# Shaping a minibinder against an Omp19 domain protein

The target is an alkaline proteinase inhibitor/outer membrane lipoprotein Omp19 domain-containing protein, possibly just one domain of it. Its site spans a largely hydrophobic N-terminal helix, the segment that follows, and nearby loops and strands. The binder is a helical miniprotein of 94 residues.

Target sequence: MNTANRFIKAMACVVAVLFTTTESAMASSLMLLSPAQVAGNWTFYLQGAEQDACTVKLKKDRTFSAQARCLHAWLGRTPTTWSPTPDGILLIAKDGTQSLFLALREAGLYEGAVDGAKTLIMKRAHIQSVN

Starting binder: DKIELARIYAGFVDRPLSIIEDMLAKNDKDYAFYEKLADQILEGLAITNNLLRSAEPKSEEERRQVKELWKLFYSHIARFLRAMPEVAARAAND

Modelled complex:
Amino acid sequence: MNTANRFIKAMACVVAVLFTTTESAMASSLMLLSPAQVAGNWTFYLQGAEQDACTVKLKKDRTFSAQARCLHAWLGRTPTTWSPTPDGILLIAKDGTQSLFLALREAGLYEGAVDGAKTLIMKRAHIQSVN
Amino acid sequence: DKIELARIYAGFVDRPLSIIEDMLAKNDKDYAFYEKLADQILEGLAITNNLLRSAEPKSEEERRQVKELWKLFYSHIARFLRAMPEVAARAAND
């Protein structure tokens, strides 16, 4: 099947979406992480400047610990809530607008472009076992 | 909550749609990436449709929210159906 035929097939599939329900498609490709799965301690830093990292707790109720104030320097405002998406995480300002979208790169690692073409890294901070 | 989940997935679909629209505007030729984005859109639309069809709004506010999400859903379908013929035509010429 050539490349053009794939996109023609995609158009036909949109019509099929209107007339079918399929749980198998919902289960296999796009997984929305729950707030409980994302909650925890995360380290934020600009790429290349990990020594200036800030650790923030993402709470299960989709809010932040007070340490989120450190993000103001990079975002221009302090986010107040967050929301997982199928492709990453949204940081949301008090007025409901998006402060930043960070794309999921791998388990425990998000990246988003910030002002000035810099990359903000959001990496899960695990309390390592001392054993 | 099905209405909240539908909002999340319907909102998600805007991103791969916007990327395809931007790629078309730039005459981007990464057709494998177009295909990946199209697959994400189709799956997101399928999930949104299923959630909205099974939603059980219990207040006037929730009924209003479901109506707005259906409008968003159909607007995404219209954007997708405008974009895919363009992608297909360009792929056929390359």

All structures and binding effects here are computed, not measured. Each mutant carries one substitution in the binder and is compared with the parent sequence, the best design up to that point.

## Helix 3 and the target's N-terminal helix

Can you tell whether Val87 to Ser damages the interface?

Result: Yes, predicted binding suffers. Val87 rests against the target's Phe7, and the mutant has no reliable modelled placement. A small hydroxyl group is probably a poor replacement for branched hydrocarbon beside an aromatic ring.

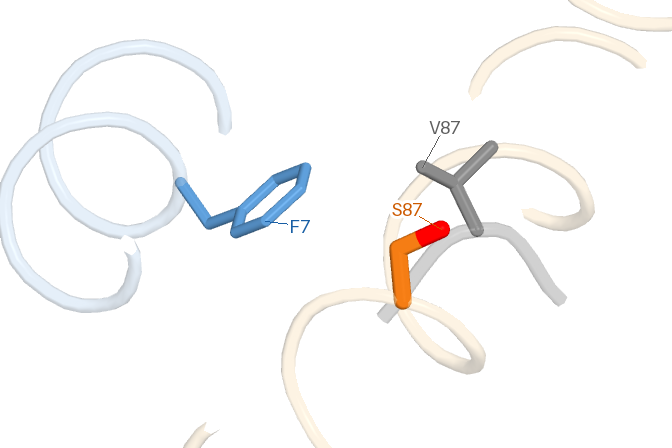
Val87 to Ser beside the target's Phe7, with the old side chain gray, the new one orange and target residues blue. These views use one predicted model apiece and draw its polar contacts as dashes; the text follows the consensus of the predictions, so the two can differ.

Does Pro85 to Ala leave the target bound more firmly?

Result: Yes, more firmly in the prediction, and the mutant becomes the parent sequence. Both side chains touch the target's Met11. Elsewhere, the binder's Met84 gains the target's Ala10, while its Glu35 and Asn49 lose packing against the target's Arg6 and Val17. The contacts show no obvious cause, but alanine restores a backbone NH and may steady helix 3.

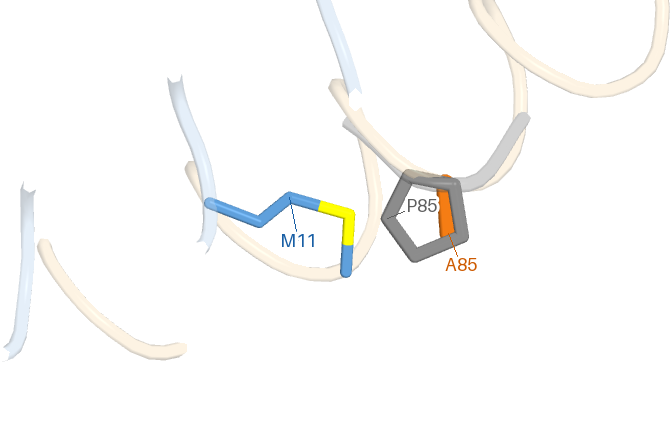
Pro85 to Ala beside the target's Met11.

## Around the target's Leu30 and Leu32

Does Ile47 to Lys, in helix 2, improve binding?

Result: No, predicted binding is far worse. Ile47 lies against the target's Leu30, and with lysine no convincing complex forms in the model. Burying a charge against leucine is probably costly.

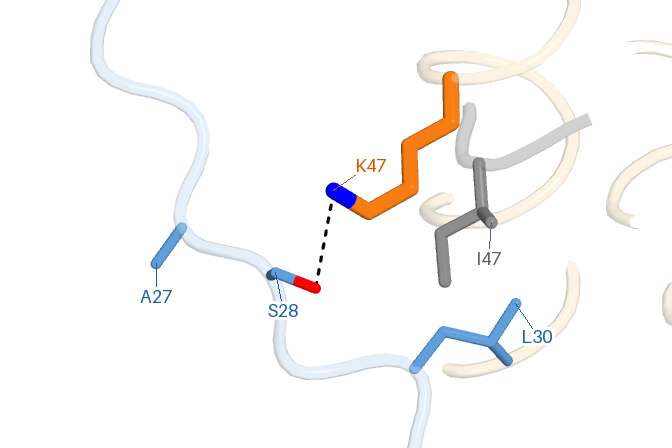
Ile47 to Lys near the target's Ala27, Ser28 and Leu30.

Does Ile8 to Tyr, in helix 1, reduce binding?

Result: Yes, predicted binding falls sharply. Ile8 meets the target's Leu32, whereas the mutant's position is uncertain. Tyrosine's long, rigid ring may not fit the space.

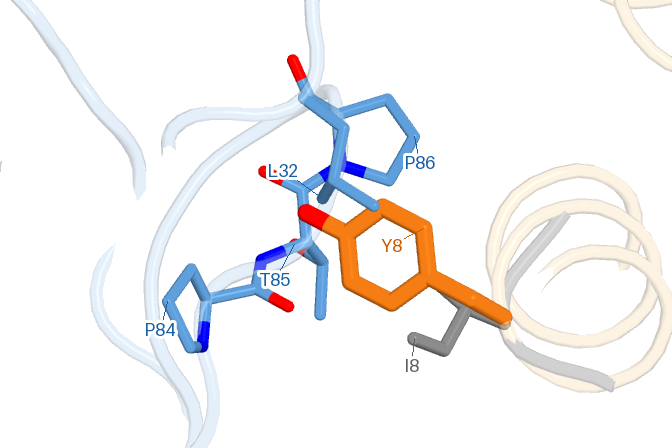
Ile8 to Tyr, overlaid on the parent's pose, near the target's Leu32, Pro84, Thr85 and Pro86.

Would you say Tyr9 to Glu damages the interface?

Result: Yes, binding is expected to suffer badly. Tyr9 hydrogen-bonds to the backbone of the target's Leu30 and nestles against its Leu32 and Pro86. The mutant finds no dependable arrangement, perhaps because glutamate removes the ring and brings charge into a nonpolar patch.

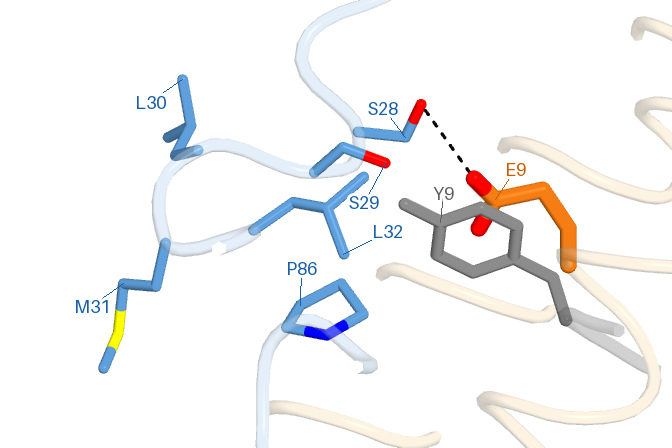
Tyr9 to Glu near the target's Leu30, Leu32 and Pro86.

## The target's Phe7 and Asp87

Is the target held more firmly after Ala88 to Glu, in helix 3?

Result: No, far less firmly in the prediction. Ala88 only grazes the target's Ala4, Phe7 and Ile8, yet the mutant cannot be placed with confidence. Light contact need not mean spare room: a longer, charged side chain probably crowds this hydrophobic face.

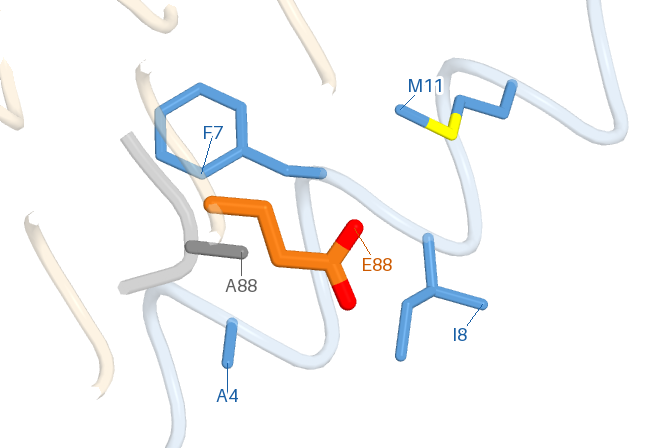
Ala88 to Glu near the target's Ala4, Phe7, Ile8 and Met11.

Does Pro16 to Gln, in helix 1, improve binding?

Result: Yes, predicted binding improves greatly, and this mutant becomes the parent sequence. Proline makes no lasting target contact, whereas glutamine hydrogen-bonds to the target's Asp87. The binder's Glu4 also gains a salt bridge to the target's Arg62, although its Glu43 loses a hydrogen bond to the target's Leu30 backbone. An amide donor suits a carboxylate, and removing proline may also help the helix settle.

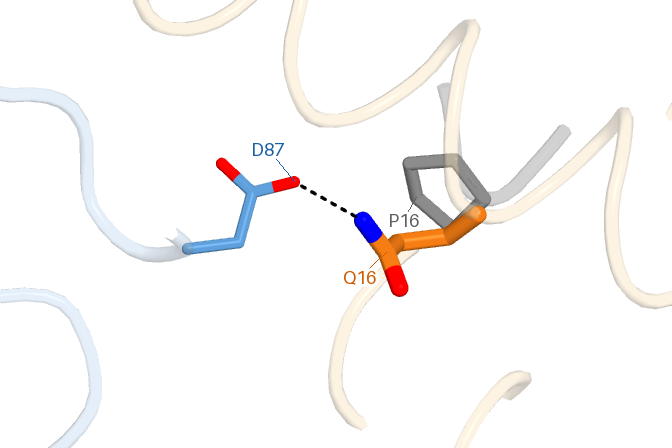
Pro16 to Gln beside the target's Asp87.

Does Tyr34 to Leu, in helix 2, reduce binding?

Result: No, predicted binding holds, so the parent sequence stays. Leucine keeps tyrosine's contact with the target's Phe7, and the binder's Glu35 gains packing against the target's Arg6. Nonpolar surface seems sufficient here, aromatic or not.

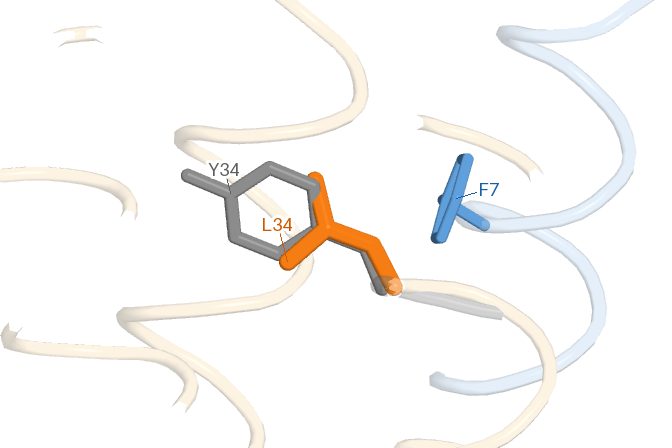
Tyr34 to Leu beside the target's Phe7.

## The margins of helix 3

Can you tell whether Ala92 to Asp damages the interface?

Result: No, binding likely holds in the model, and Ala92 stays. Both residues just brush the target's Ala4. Near the binder's end, the charge can probably remain in water.

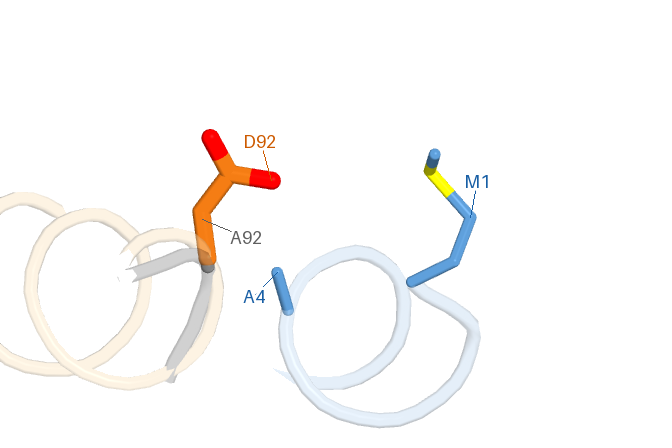
Ala92 to Asp near the target's Met1 and Ala4.

Does Arg90 to Met leave the target bound more firmly?

Result: No, about as firmly in the prediction, and Arg90 stays. Neither side chain engages the target consistently. The binder's Ala88 settles against the target's Ala4, without evident benefit.

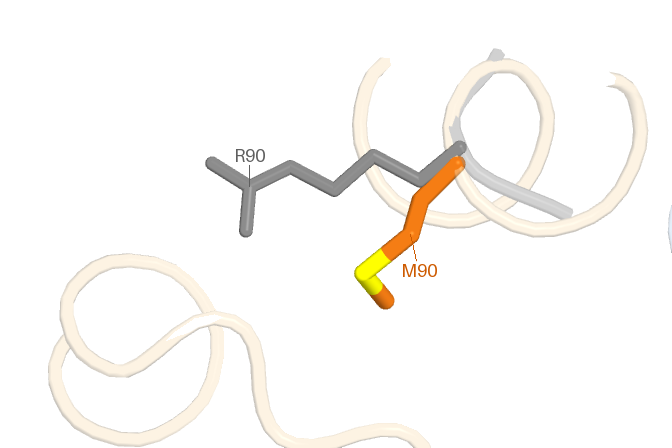
Arg90 to Met, with no target residue close enough to draw.

Does Arg82 to Gln improve binding?

Result: No, it is predicted to be roughly neutral and is not kept. Neither residue has a stable target partner, which may be why losing the charge matters little.

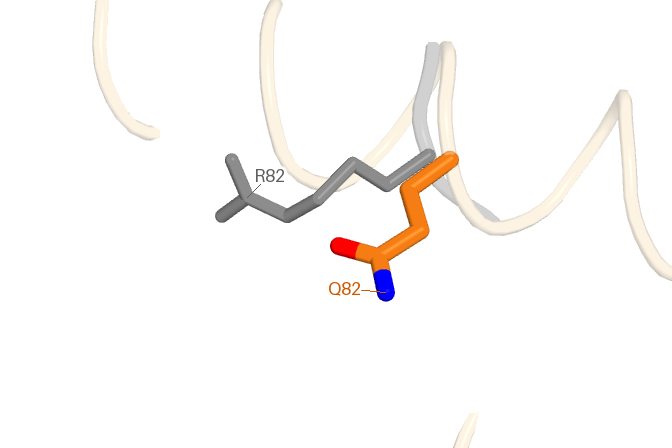
Arg82 to Gln, with no target residue near enough to show.

## The target's Asp87 loop and Leu18

Does Arg15 to Phe, in helix 1, reduce binding?

Result: Yes, predicted binding drops steeply. Arg15 forms a salt bridge with the target's Asp87 and leans on its Phe101. The mutant has no trustworthy modelled fit. Phenylalanine could offer packing, but it cannot pair with the acid, which is probably the larger need.

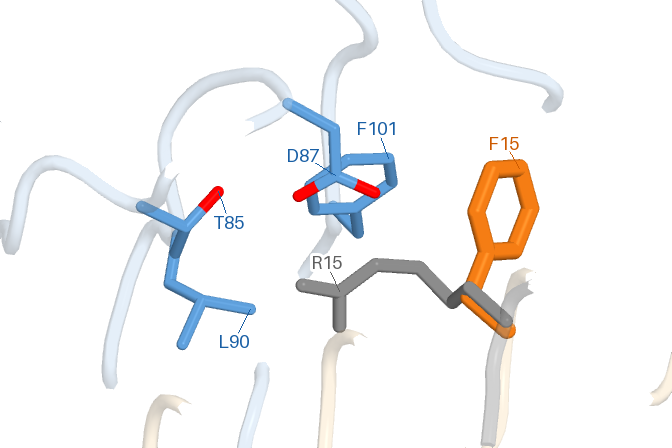
Arg15 to Phe, overlaid on the parent's pose, near the target's Thr85, Asp87, Leu90 and Phe101.

Would you expect Tyr74 to Phe, in helix 3, to damage the interface?

Result: No, predicted binding holds, and the parent sequence is unchanged. Tyrosine skims the target's Leu18, while phenylalanine makes fuller contact. The hydroxyl appears dispensable, and the closer packing brings no clear gain.

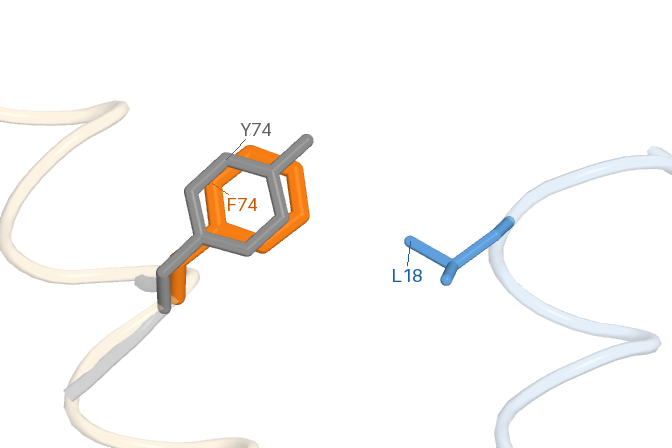
Tyr74 to Phe beside the target's Leu18.

Does Phe12 to His, in helix 1, give a firmer hold on the target?

Result: No, the predicted hold is far weaker. Phe12 covers the target's Leu30, Pro86 and Asp87. Histidine keeps Leu30 and Asp87, even hydrogen-bonding to the latter, but loses Pro86. The binder's Glu4 also loses the target's Arg62 and its Tyr9 loses the target's Leu32, while its Glu35 gains packing on the target's Arg6. One new hydrogen bond apparently cannot replace a broad nonpolar ring.

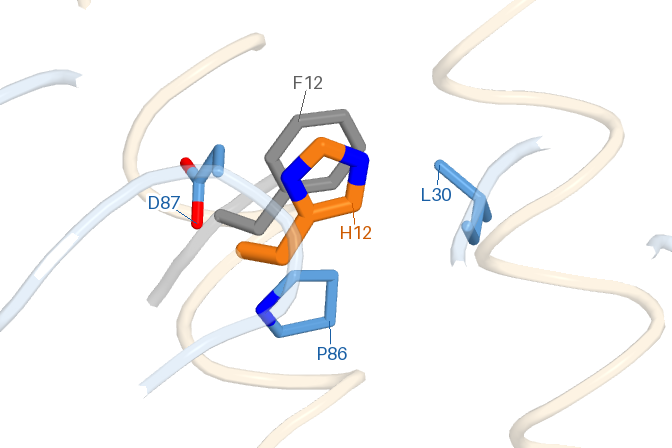
Phe12 to His near the target's Leu30, Pro86 and Asp87.

## Across the binder's helices

Does Leu81 to Trp, in helix 3, improve binding?

Result: No, the predicted effect is roughly neutral, so Leu81 stays. Tryptophan retains the target's Met11 and Val14 and also reaches its Val15. The binder's Asn50 gains a hydrogen bond to the target's Thr22 backbone. There seems to be room for bulk here, but no reward.

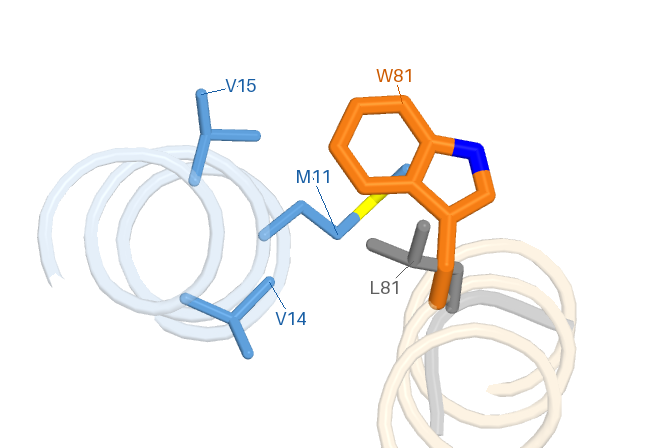
Leu81 to Trp near the target's Met11, Val14 and Val15.

Does Glu35 to Asn, in helix 2, reduce binding?

Result: No, predicted binding holds, and the parent sequence stands. Asparagine keeps contact with the target's Phe7 but gives up the salt bridge to its Arg6, while the binder's Asn50 picks up the target's Met26. That bridge may be exposed to water and so worth little.

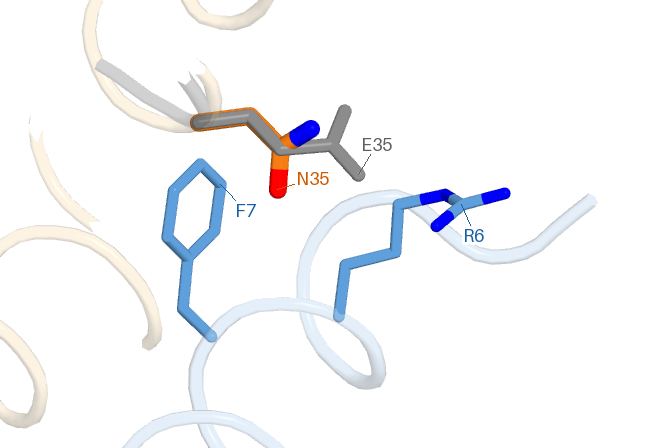
Glu35 to Asn near the target's Arg6 and Phe7.

Can you tell whether Phe12 to Ile, in helix 1, damages the interface?

Result: Yes, predicted binding suffers severely. Where phenylalanine spans the target's Leu30, Pro86 and Asp87, isoleucine yields no credible modelled complex. Together with the histidine mutant, this suggests a need for a large, flat, nonpolar ring, since neither aromaticity nor hydrophobicity suffices alone.

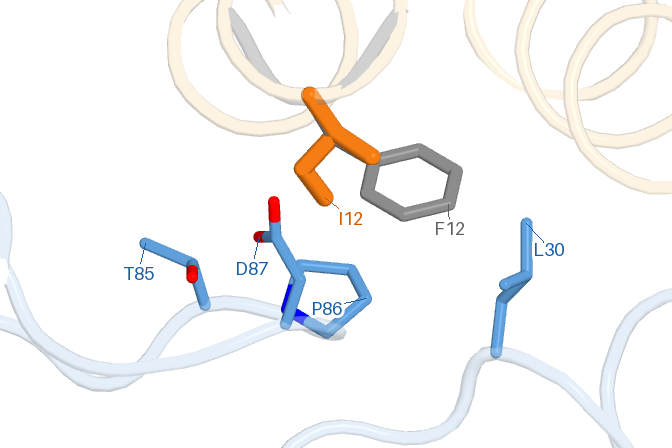
Phe12 to Ile, overlaid on the parent's pose, near the target's Leu30, Thr85, Pro86 and Asp87.

Does Phe33 to Lys, in helix 2, leave the target bound more firmly?

Result: No, about as firmly in the prediction, and Phe33 stays. Neither residue maintains contact with the target, which probably explains why so large a chemical change passes unnoticed.

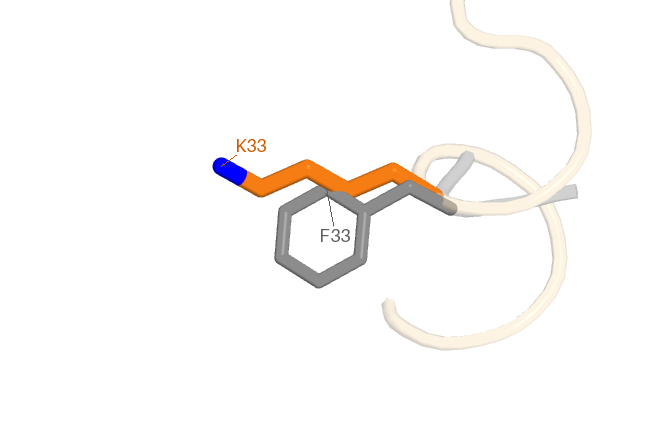
Phe33 to Lys, with no target residue close enough to draw.

## What the target wants

The best design carries Pro85 to Ala and Pro16 to Gln, and is predicted to bind far better than the starting binder.

Final binder: DKIELARIYAGFVDRQLSIIEDMLAKNDKDYAFYEKLADQILEGLAITNNLLRSAEPKSEEERRQVKELWKLFYSHIARFLRAMAEVAARAAND

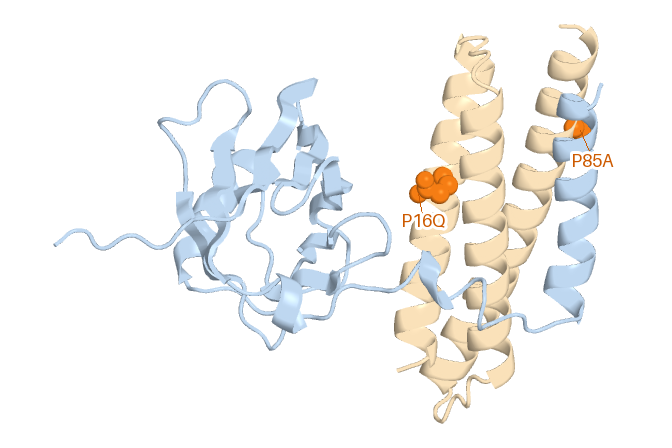
The whole final complex, with the target pale blue, the binder pale orange and the side chains at Gln16 and Ala85 as orange spheres.

The predictions favor a closely fitted nonpolar patch against the target's Leu30, Leu32 and Thr85–Pro86 loop, supplied by the binder's Ile8, Tyr9, Phe12 and Ile47. Beside it, the target's Asp87 is best served by a positive charge and a hydrogen-bond donor, the binder's Arg15 and Gln16.

Along the target's N-terminal helix, they favor hydrophobic Val87 and small Ala85 and Ala88 on the binder. Its Leu42, Ile77, Phe80 and Met84 also line that helix, though their importance is untested. Binder positions 33, 34, 35, 74, 81, 82, 90 and 92 each tolerate the one alternative tried.

The predictions argue against proline at binder positions 16 and 85, charge at 9, 47 or 88, serine at 87, a bulky ring at 8, and giving up Phe12 or Arg15. Extra contacts alone do not ensure better predicted binding: each side chain has to suit the shape and chemistry of the surface it meets.